# Side-chain preferences of a nanobody against an ABM domain-containing protein

The starting design was a nanobody modelled against an ABM domain-containing protein from Rhizobiaceae.

Target sequence: MTTNTILEIAVCTVTDKPAAEEARRAAMAAVKTYPGFVSWRPLTSMDQRDMIADLVEWADKQSAEAAAAKVQADPAFAPYMAAITGVTLMQHFETQDTIRDNG

Starting nanobody: EVQLVESGGGLVQPGGSLTLSCAASGFTKPPYLVAWYRQAPGKKRELVAGVLVTGDAFYMDSVKGRFTISRDNAKNSVYLQMNSLRAEDTAVYYCAAIVFVTGVNLEKYWGQGTLVTVSS

Predicted complex (target, then binder):
Amino acid sequence: MTTNTILEIAVCTVTDKPAAEEARRAAMAAVKTYPGFVSWRPLTSMDQRDMIADLVEWADKQSAEAAAAKVQADPAFAPYMAAITGVTLMQHFETQDTIRDNG
Amino acid sequence: EVQLVESGGGLVQPGGSLTLSCAASGFTKPPYLVAWYRQAPGKKRELVAGVLVTGDAFYMDSVKGRFTISRDNAKNSVYLQMNSLRAEDTAVYYCAAIVFVTGVNLEKYWGQGTLVTVSS
């Protein structure tokens, strides 16, 4: 049985990047306990002072959908949402074949 | 048309109290989150406190223990009770509403602000 993981990609702008990144860490601590959570890779833009991104991986589509609903009621996520000023991209992707190490 | 209107700002002495109100209209359902921000002259706008549609609240460290945020969904209003005010609380206070529009997409709506001055 093959299941493809779901990768949530978010690219956002923030007013105060250090404060947003602190709020993100609190959100990550809560979200890591959600059913089907695989990983969260928090990113910061090297070139844009107000831009951050998040790569969040879920075991399957059902887990990703349940998490999207659960976060809307989770007070630990709210400070991060309040820190975001705009959303450039917010999409869920099904993972495909991965090419690794050519070594 | 979505509108947010802040009220309740004014001049108050250090140690005093003030209640700010944010009245929301034009939303088809209660916003997921309403938050207060403030901006002092020459400074960046900063988050102060927020309250979810559930009534759960959070506070930034600079105001914990002094400010209380609450929400009345029937009146579409959010209140910020500010106690033990200090000179450094002087700022224009803004409310903002955050809603989910399609799937996980967010929109944020701002009020025009209300001035709070803490001075002797």

Residues were numbered sequentially along each chain, without an antibody scheme. All structures were modelled, and all binding effects were computed from them rather than measured.

The nanobody sat mainly on the target's largely helical stretch from V71 to A82. Its L33 (CDR1), L47 (framework), F58 (CDR2) and I98 (CDR3) surrounded target A82, while its Y32, Y37 and K108 hydrogen-bonded to the target backbone. Each mutant was made from, and compared with, the best nanobody so far, called the baseline.

## 1. L106F

L106, in CDR3, rested against target M81. Predicted affinity increased with L106F, which became the baseline. The ring kept M81 and reached target I84 and V87, and this wider hydrophobic coverage probably outweighed the loss of contact between binder I98 and target A82.

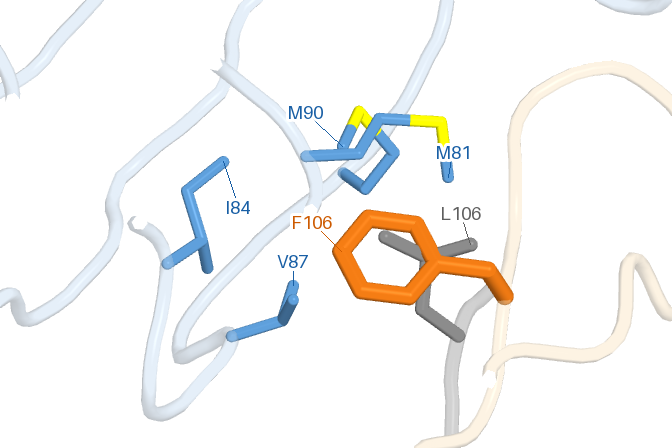
L106F, with the old side chain in gray, the new one in orange, and target M81, I84, V87 and M90 in blue. Here and below, any dashes link polar atoms that lie close in one sampled model; only those that persist from model to model count as bonds in the text.

## 2. L33F

L33 lay against the target's helical A78 and A82. L33F was predicted to be harmful. Phenylalanine met the same alanines, so the contacts did not explain the decline, although a rigid ring may have fitted less comfortably.

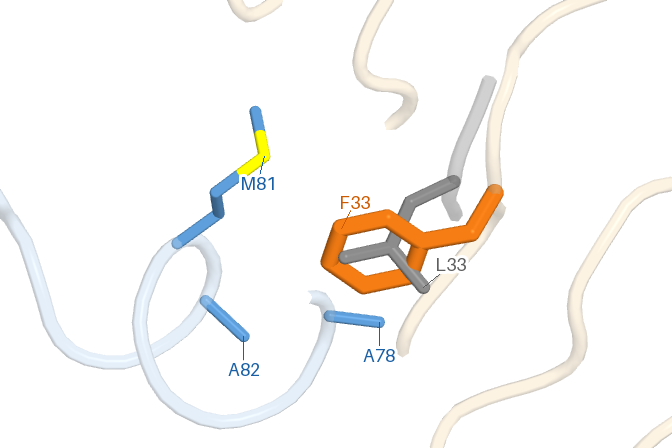
L33F beside target A78, M81 and A82.

## 3. N105Y

N105, in CDR3, only grazed target M90. N105Y left computed binding about the same and was not retained. Tyrosine leaned on target V87 instead, apparently an exchange of little value.

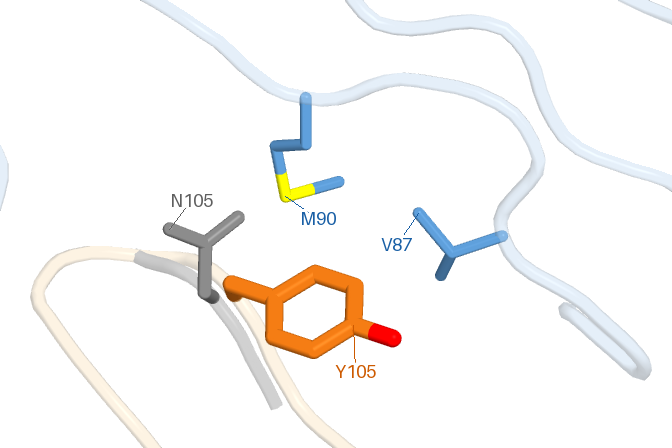
N105Y with target V87 and M90.

## 4. A35V

A35, in CDR1, scarcely reached target A82. With A35V, computed binding went down. Valine made fuller contact with A82, but its branched side chain may have crowded an already well-surrounded residue.

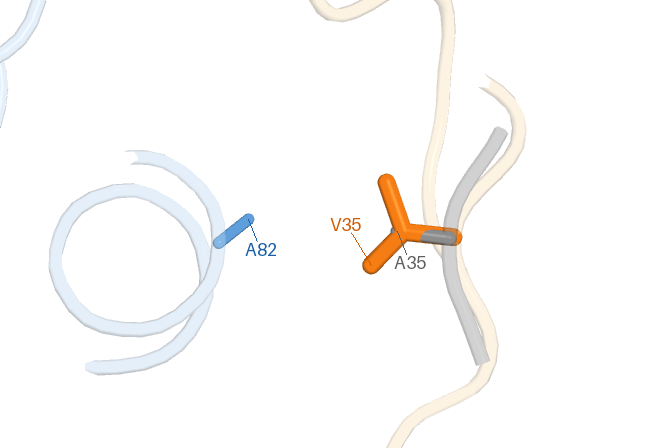
A35V next to target A82.

## 5. D56N

In the baseline, D56 of CDR2 merely brushed target P75. D56N was predicted to be harmless but offered no advantage, so aspartate stayed. The similarly sized amide touched P75 just as lightly, suggesting that the charge mattered little.

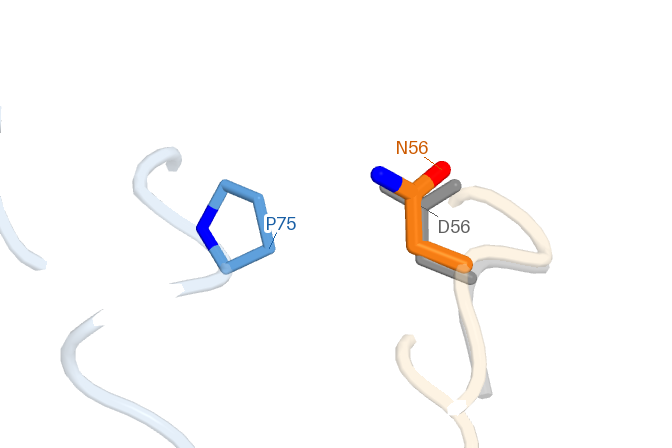
D56N near target P75.

## 6. D56L

D56L put a hydrophobic side chain at the same marginal contact with target P75. This mutant was less likely to bind, by the model. Leucine settled against the proline, yet the comparison with aspartate and asparagine suggested that this peripheral position preferred a polar group.

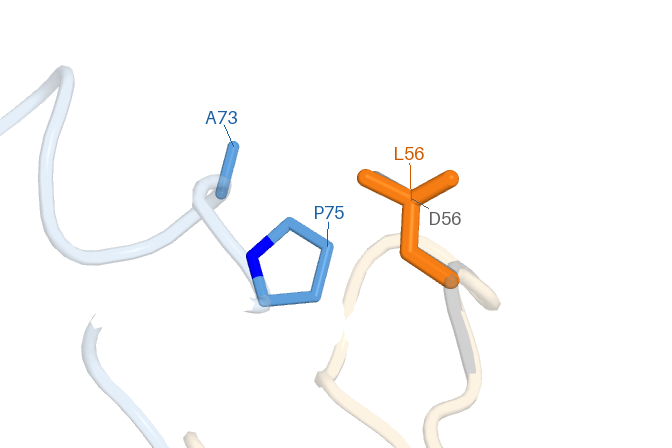
D56L with target A73 and P75, the old binder superimposed on the new pose.

## 7. F100W/V104I

F100W/V104I enlarged two CDR3 residues: F100, which contacted target Q72 and M81, and V104, which contacted target A68, M90 and H92. Computed binding went up, and both mutations entered the baseline. Tryptophan added target V71 and F77, while isoleucine added the target's strand residues E8 and Q91. Better filling of the interface was a plausible cause, but neither mutation was tested alone.

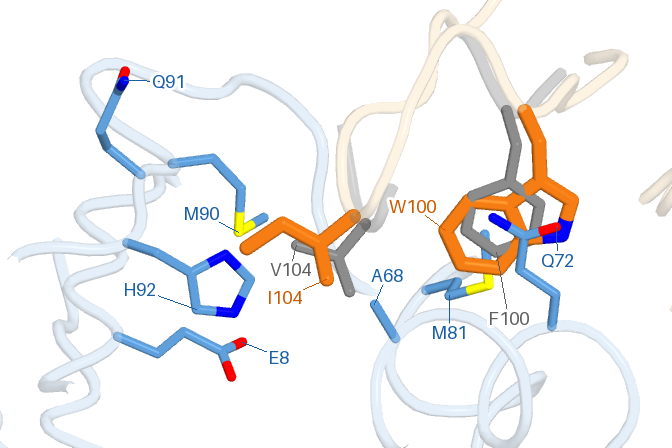
F100W/V104I among target E8, A68, Q72, M81, M90, Q91 and H92.

## 8. F106L

F106L restored leucine where the ring spanned target M81, I84 and V87. Predicted affinity decreased sharply. Leucine no longer reached I84, and binder Y32 and I98 both lost touch with target M81, suggesting that the ring also helped seat other parts of the interface.

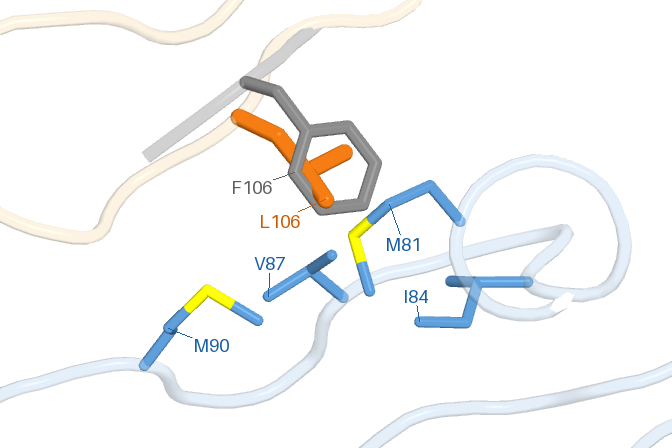
F106L against target M81, I84, V87 and M90.

## 9. F106M

F106M offered the same target patch, M81, I84 and V87, a flexible hydrophobic chain. The mutation was predicted to be harmful. Methionine held M81 and I84 but missed V87; like leucine, it seemed unable to cover the whole patch.

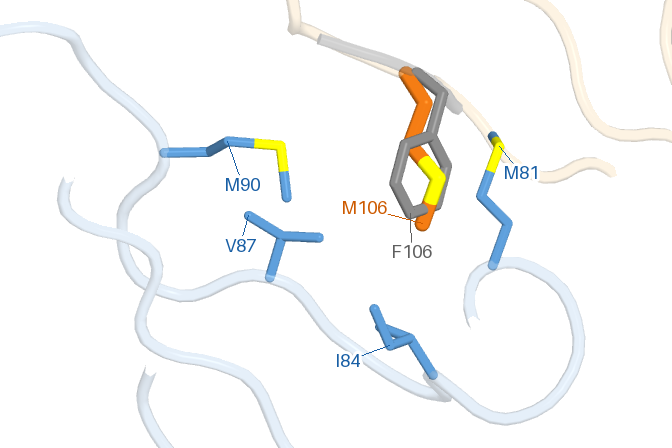
F106M facing target M81, I84, V87 and M90.

## 10. L52I

L52, in CDR2, touched target P75 and A78. L52I was predicted to be helpful and was carried forward. Isoleucine retained only P75, but binder D56 closed on that proline, and binder Y32 gained a hydrogen bond to the target's D74 backbone while leaving M81. The benefit may therefore have come indirectly, as neighbors adjusted to the different branching.

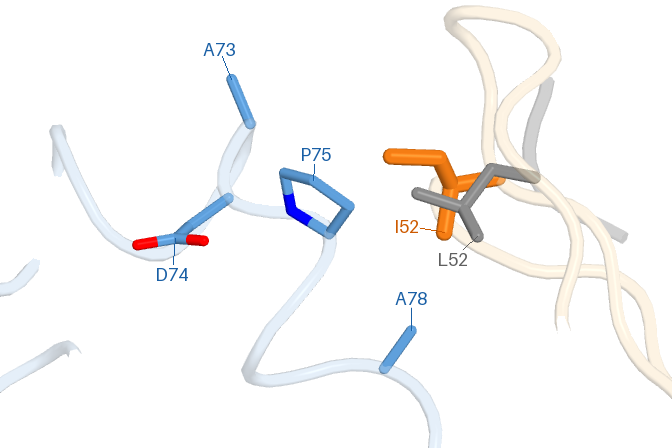
L52I alongside target A73, D74, P75 and A78.

## 11. F58L/W100F

F58L/W100F reduced two aromatic residues: F58, lying on target A78, P79 and A82, and W100, lying on target V71, Q72, F77 and M81. Predicted affinity increased, making this mutant the baseline.

The pose shifted, with L58 keeping A78 and P79, and F100 keeping V71 and M81. The backbone of binder P30 gained a hydrogen bond to target Q72, and binder Y32 came against target D74 and F77. Binder L33, G103 and I104 gave up interactions with target A78, Q72 and E8, respectively. The smaller side chains may have allowed better seating, though their contributions could not be separated.

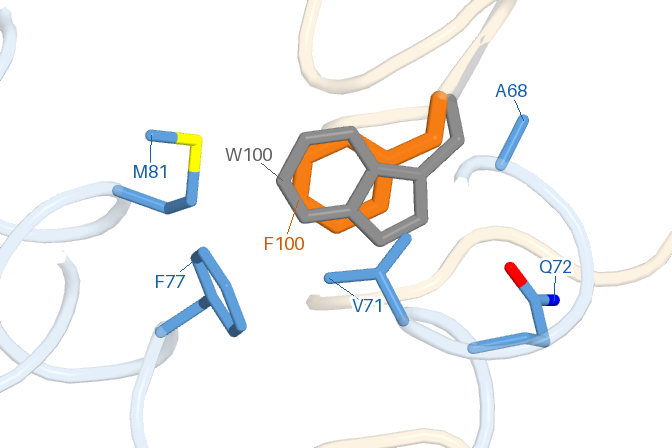
W100F with target A68, V71, Q72, F77 and M81, the old binder overlaid on the new pose.

## 12. F100N

F100N replaced the ring touching target V71 and M81 with a small amide. Computed binding was essentially unchanged, and the baseline stood. Asparagine contacted target A68 and V71 and hydrogen-bonded to the A68 backbone, while binder L33 regained target A78. These gains may have balanced the hydrogen bonds lost from binder G103 to target A68 and from binder W110 to target T85.

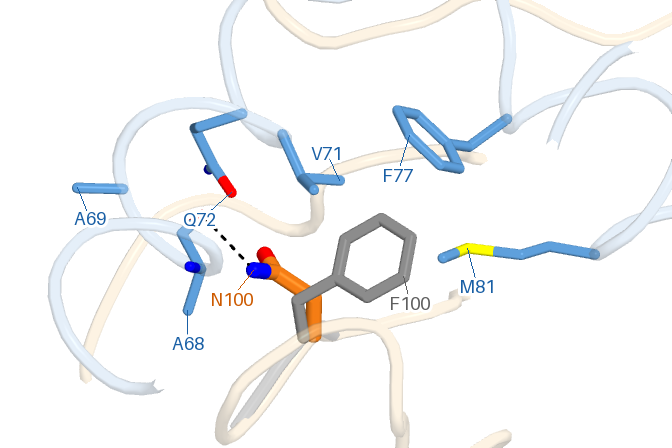
F100N amid target A68, A69, V71, Q72, F77 and M81.

## 13. V53N/F100M

V53N/F100M altered V53 of CDR2, which rested on target Q72, and F100, which met target V71 and M81. The pair was predicted to be neutral and was not kept. N53 hydrogen-bonded to the Q72 backbone, M100 retained only V71, and binder W110 lost its bond to target T85. Position 100 again appeared tolerant, although opposing effects could have cancelled.

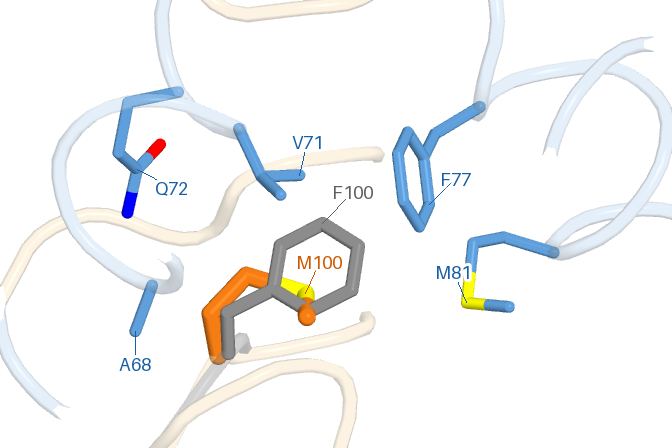
F100M with target A68, V71, Q72, F77 and M81.

## 14. G103I

The backbone of G103, in CDR3, hydrogen-bonded to target E8 and to the backbones of target A64 and A68. G103I lowered computed binding. Isoleucine reached target Y34, W58, A67, V71 and F77, and nearby CDR3 residues gained contacts too. However, the glycine's hydrogen bonds disappeared, as did those from binder P30 to target Q72 and binder I104 to target E8. The added hydrophobic contact apparently could not repay these losses.

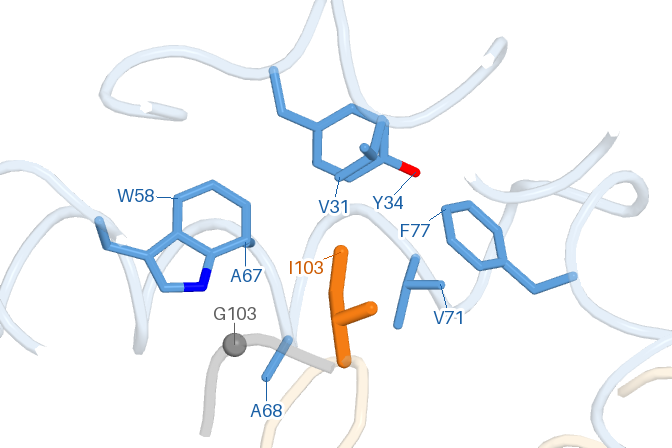
G103I among target V31, Y34, W58, A67, A68, V71 and F77.

## 15. G103P/N105S

G103P/N105S changed that hydrogen-bonded glycine together with N105, which now touched target E8 and M90 and bonded to the target's Q91 backbone. The model rated this mutant less likely to bind. Proline only skimmed target A64 and A68, and serine kept just M90. Binder F106 gained target C12, but binder T102 lost target H92, and binder I104 lost target E8 and F77. Proline's rigidity and missing amide hydrogen may have disturbed the loop, though the shorter serine could also have contributed.

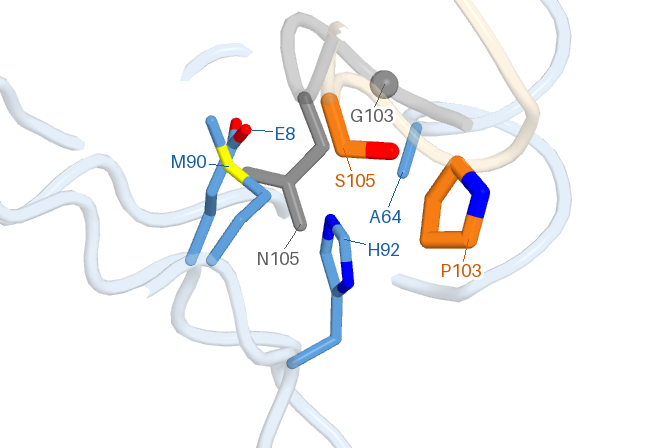
G103P/N105S with target E8, A64, M90 and H92, the old binder aligned to the new pose.

## 16. F106V

F106 now covered target M81, I84, V87 and M90. Predicted affinity decreased with F106V. Valine retained only M81, presumably being too short to bridge from the target's helix to its strand.

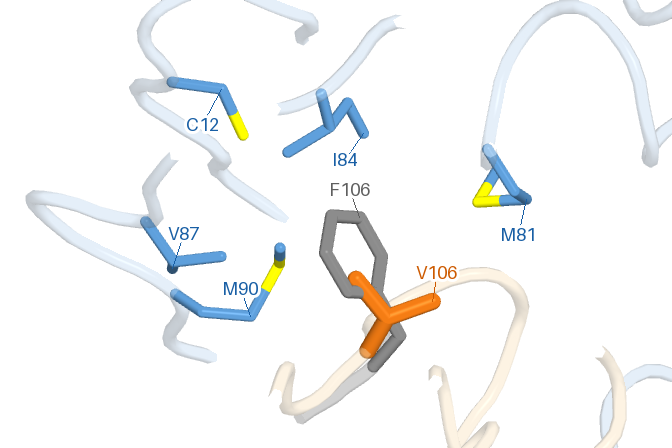
F106V near target C12, M81, I84, V87 and M90.

## The resulting design and the target's preferences

The best design overall was mutant 11, which differed from the start by L52I/F58L/V104I/L106F. Its predicted binding was far better than the starting design's, and its interface was modelled with confidence.

Final nanobody: EVQLVESGGGLVQPGGSLTLSCAASGFTKPPYLVAWYRQAPGKKRELVAGVIVTGDALYMDSVKGRFTISRDNAKNSVYLQMNSLRAEDTAVYYCAAIVFVTGINFEKYWGQGTLVTVSS

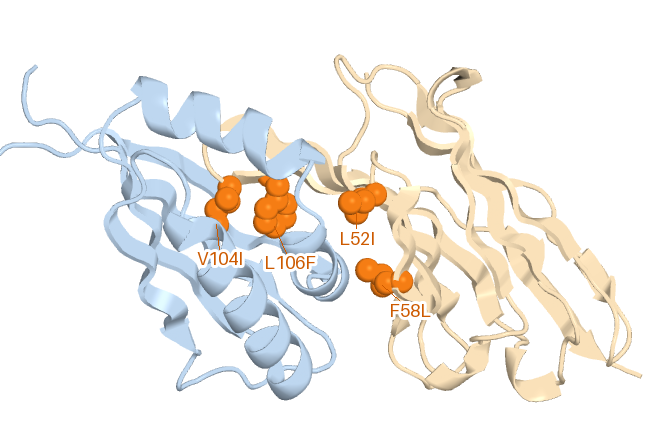
The final complex, with the target in pale blue, the binder in pale orange and side chains differing from the start as orange spheres.

The predictions favored a binder whose CDR3 engaged both the target's helices and its strands. The clearest preference was for phenylalanine at binder position 106, spanning target M81, I84, V87 and M90; leucine, methionine and valine all fared worse. Glycine was favored at 103, probably for close backbone hydrogen bonding, beside an I104 that ended up against target W40, V56 and F77. Binder Y32, Y37, K108 and W110 supplied further hydrogen bonds to the target backbone but were never varied.

Along the target's P75 to A82 helix, the model preferred binder side chains of modest size: leucine at 33, alanine at 35, isoleucine at 52 and, as part of a paired change, leucine at 58. Position 56 suited a small polar residue, and position 100 accepted phenylalanine and asparagine about equally. The changes to avoid were extra bulk near target A82, leucine at binder 56, and replacing binder G103 or F106, all of which lowered predicted binding, even where they added contacts.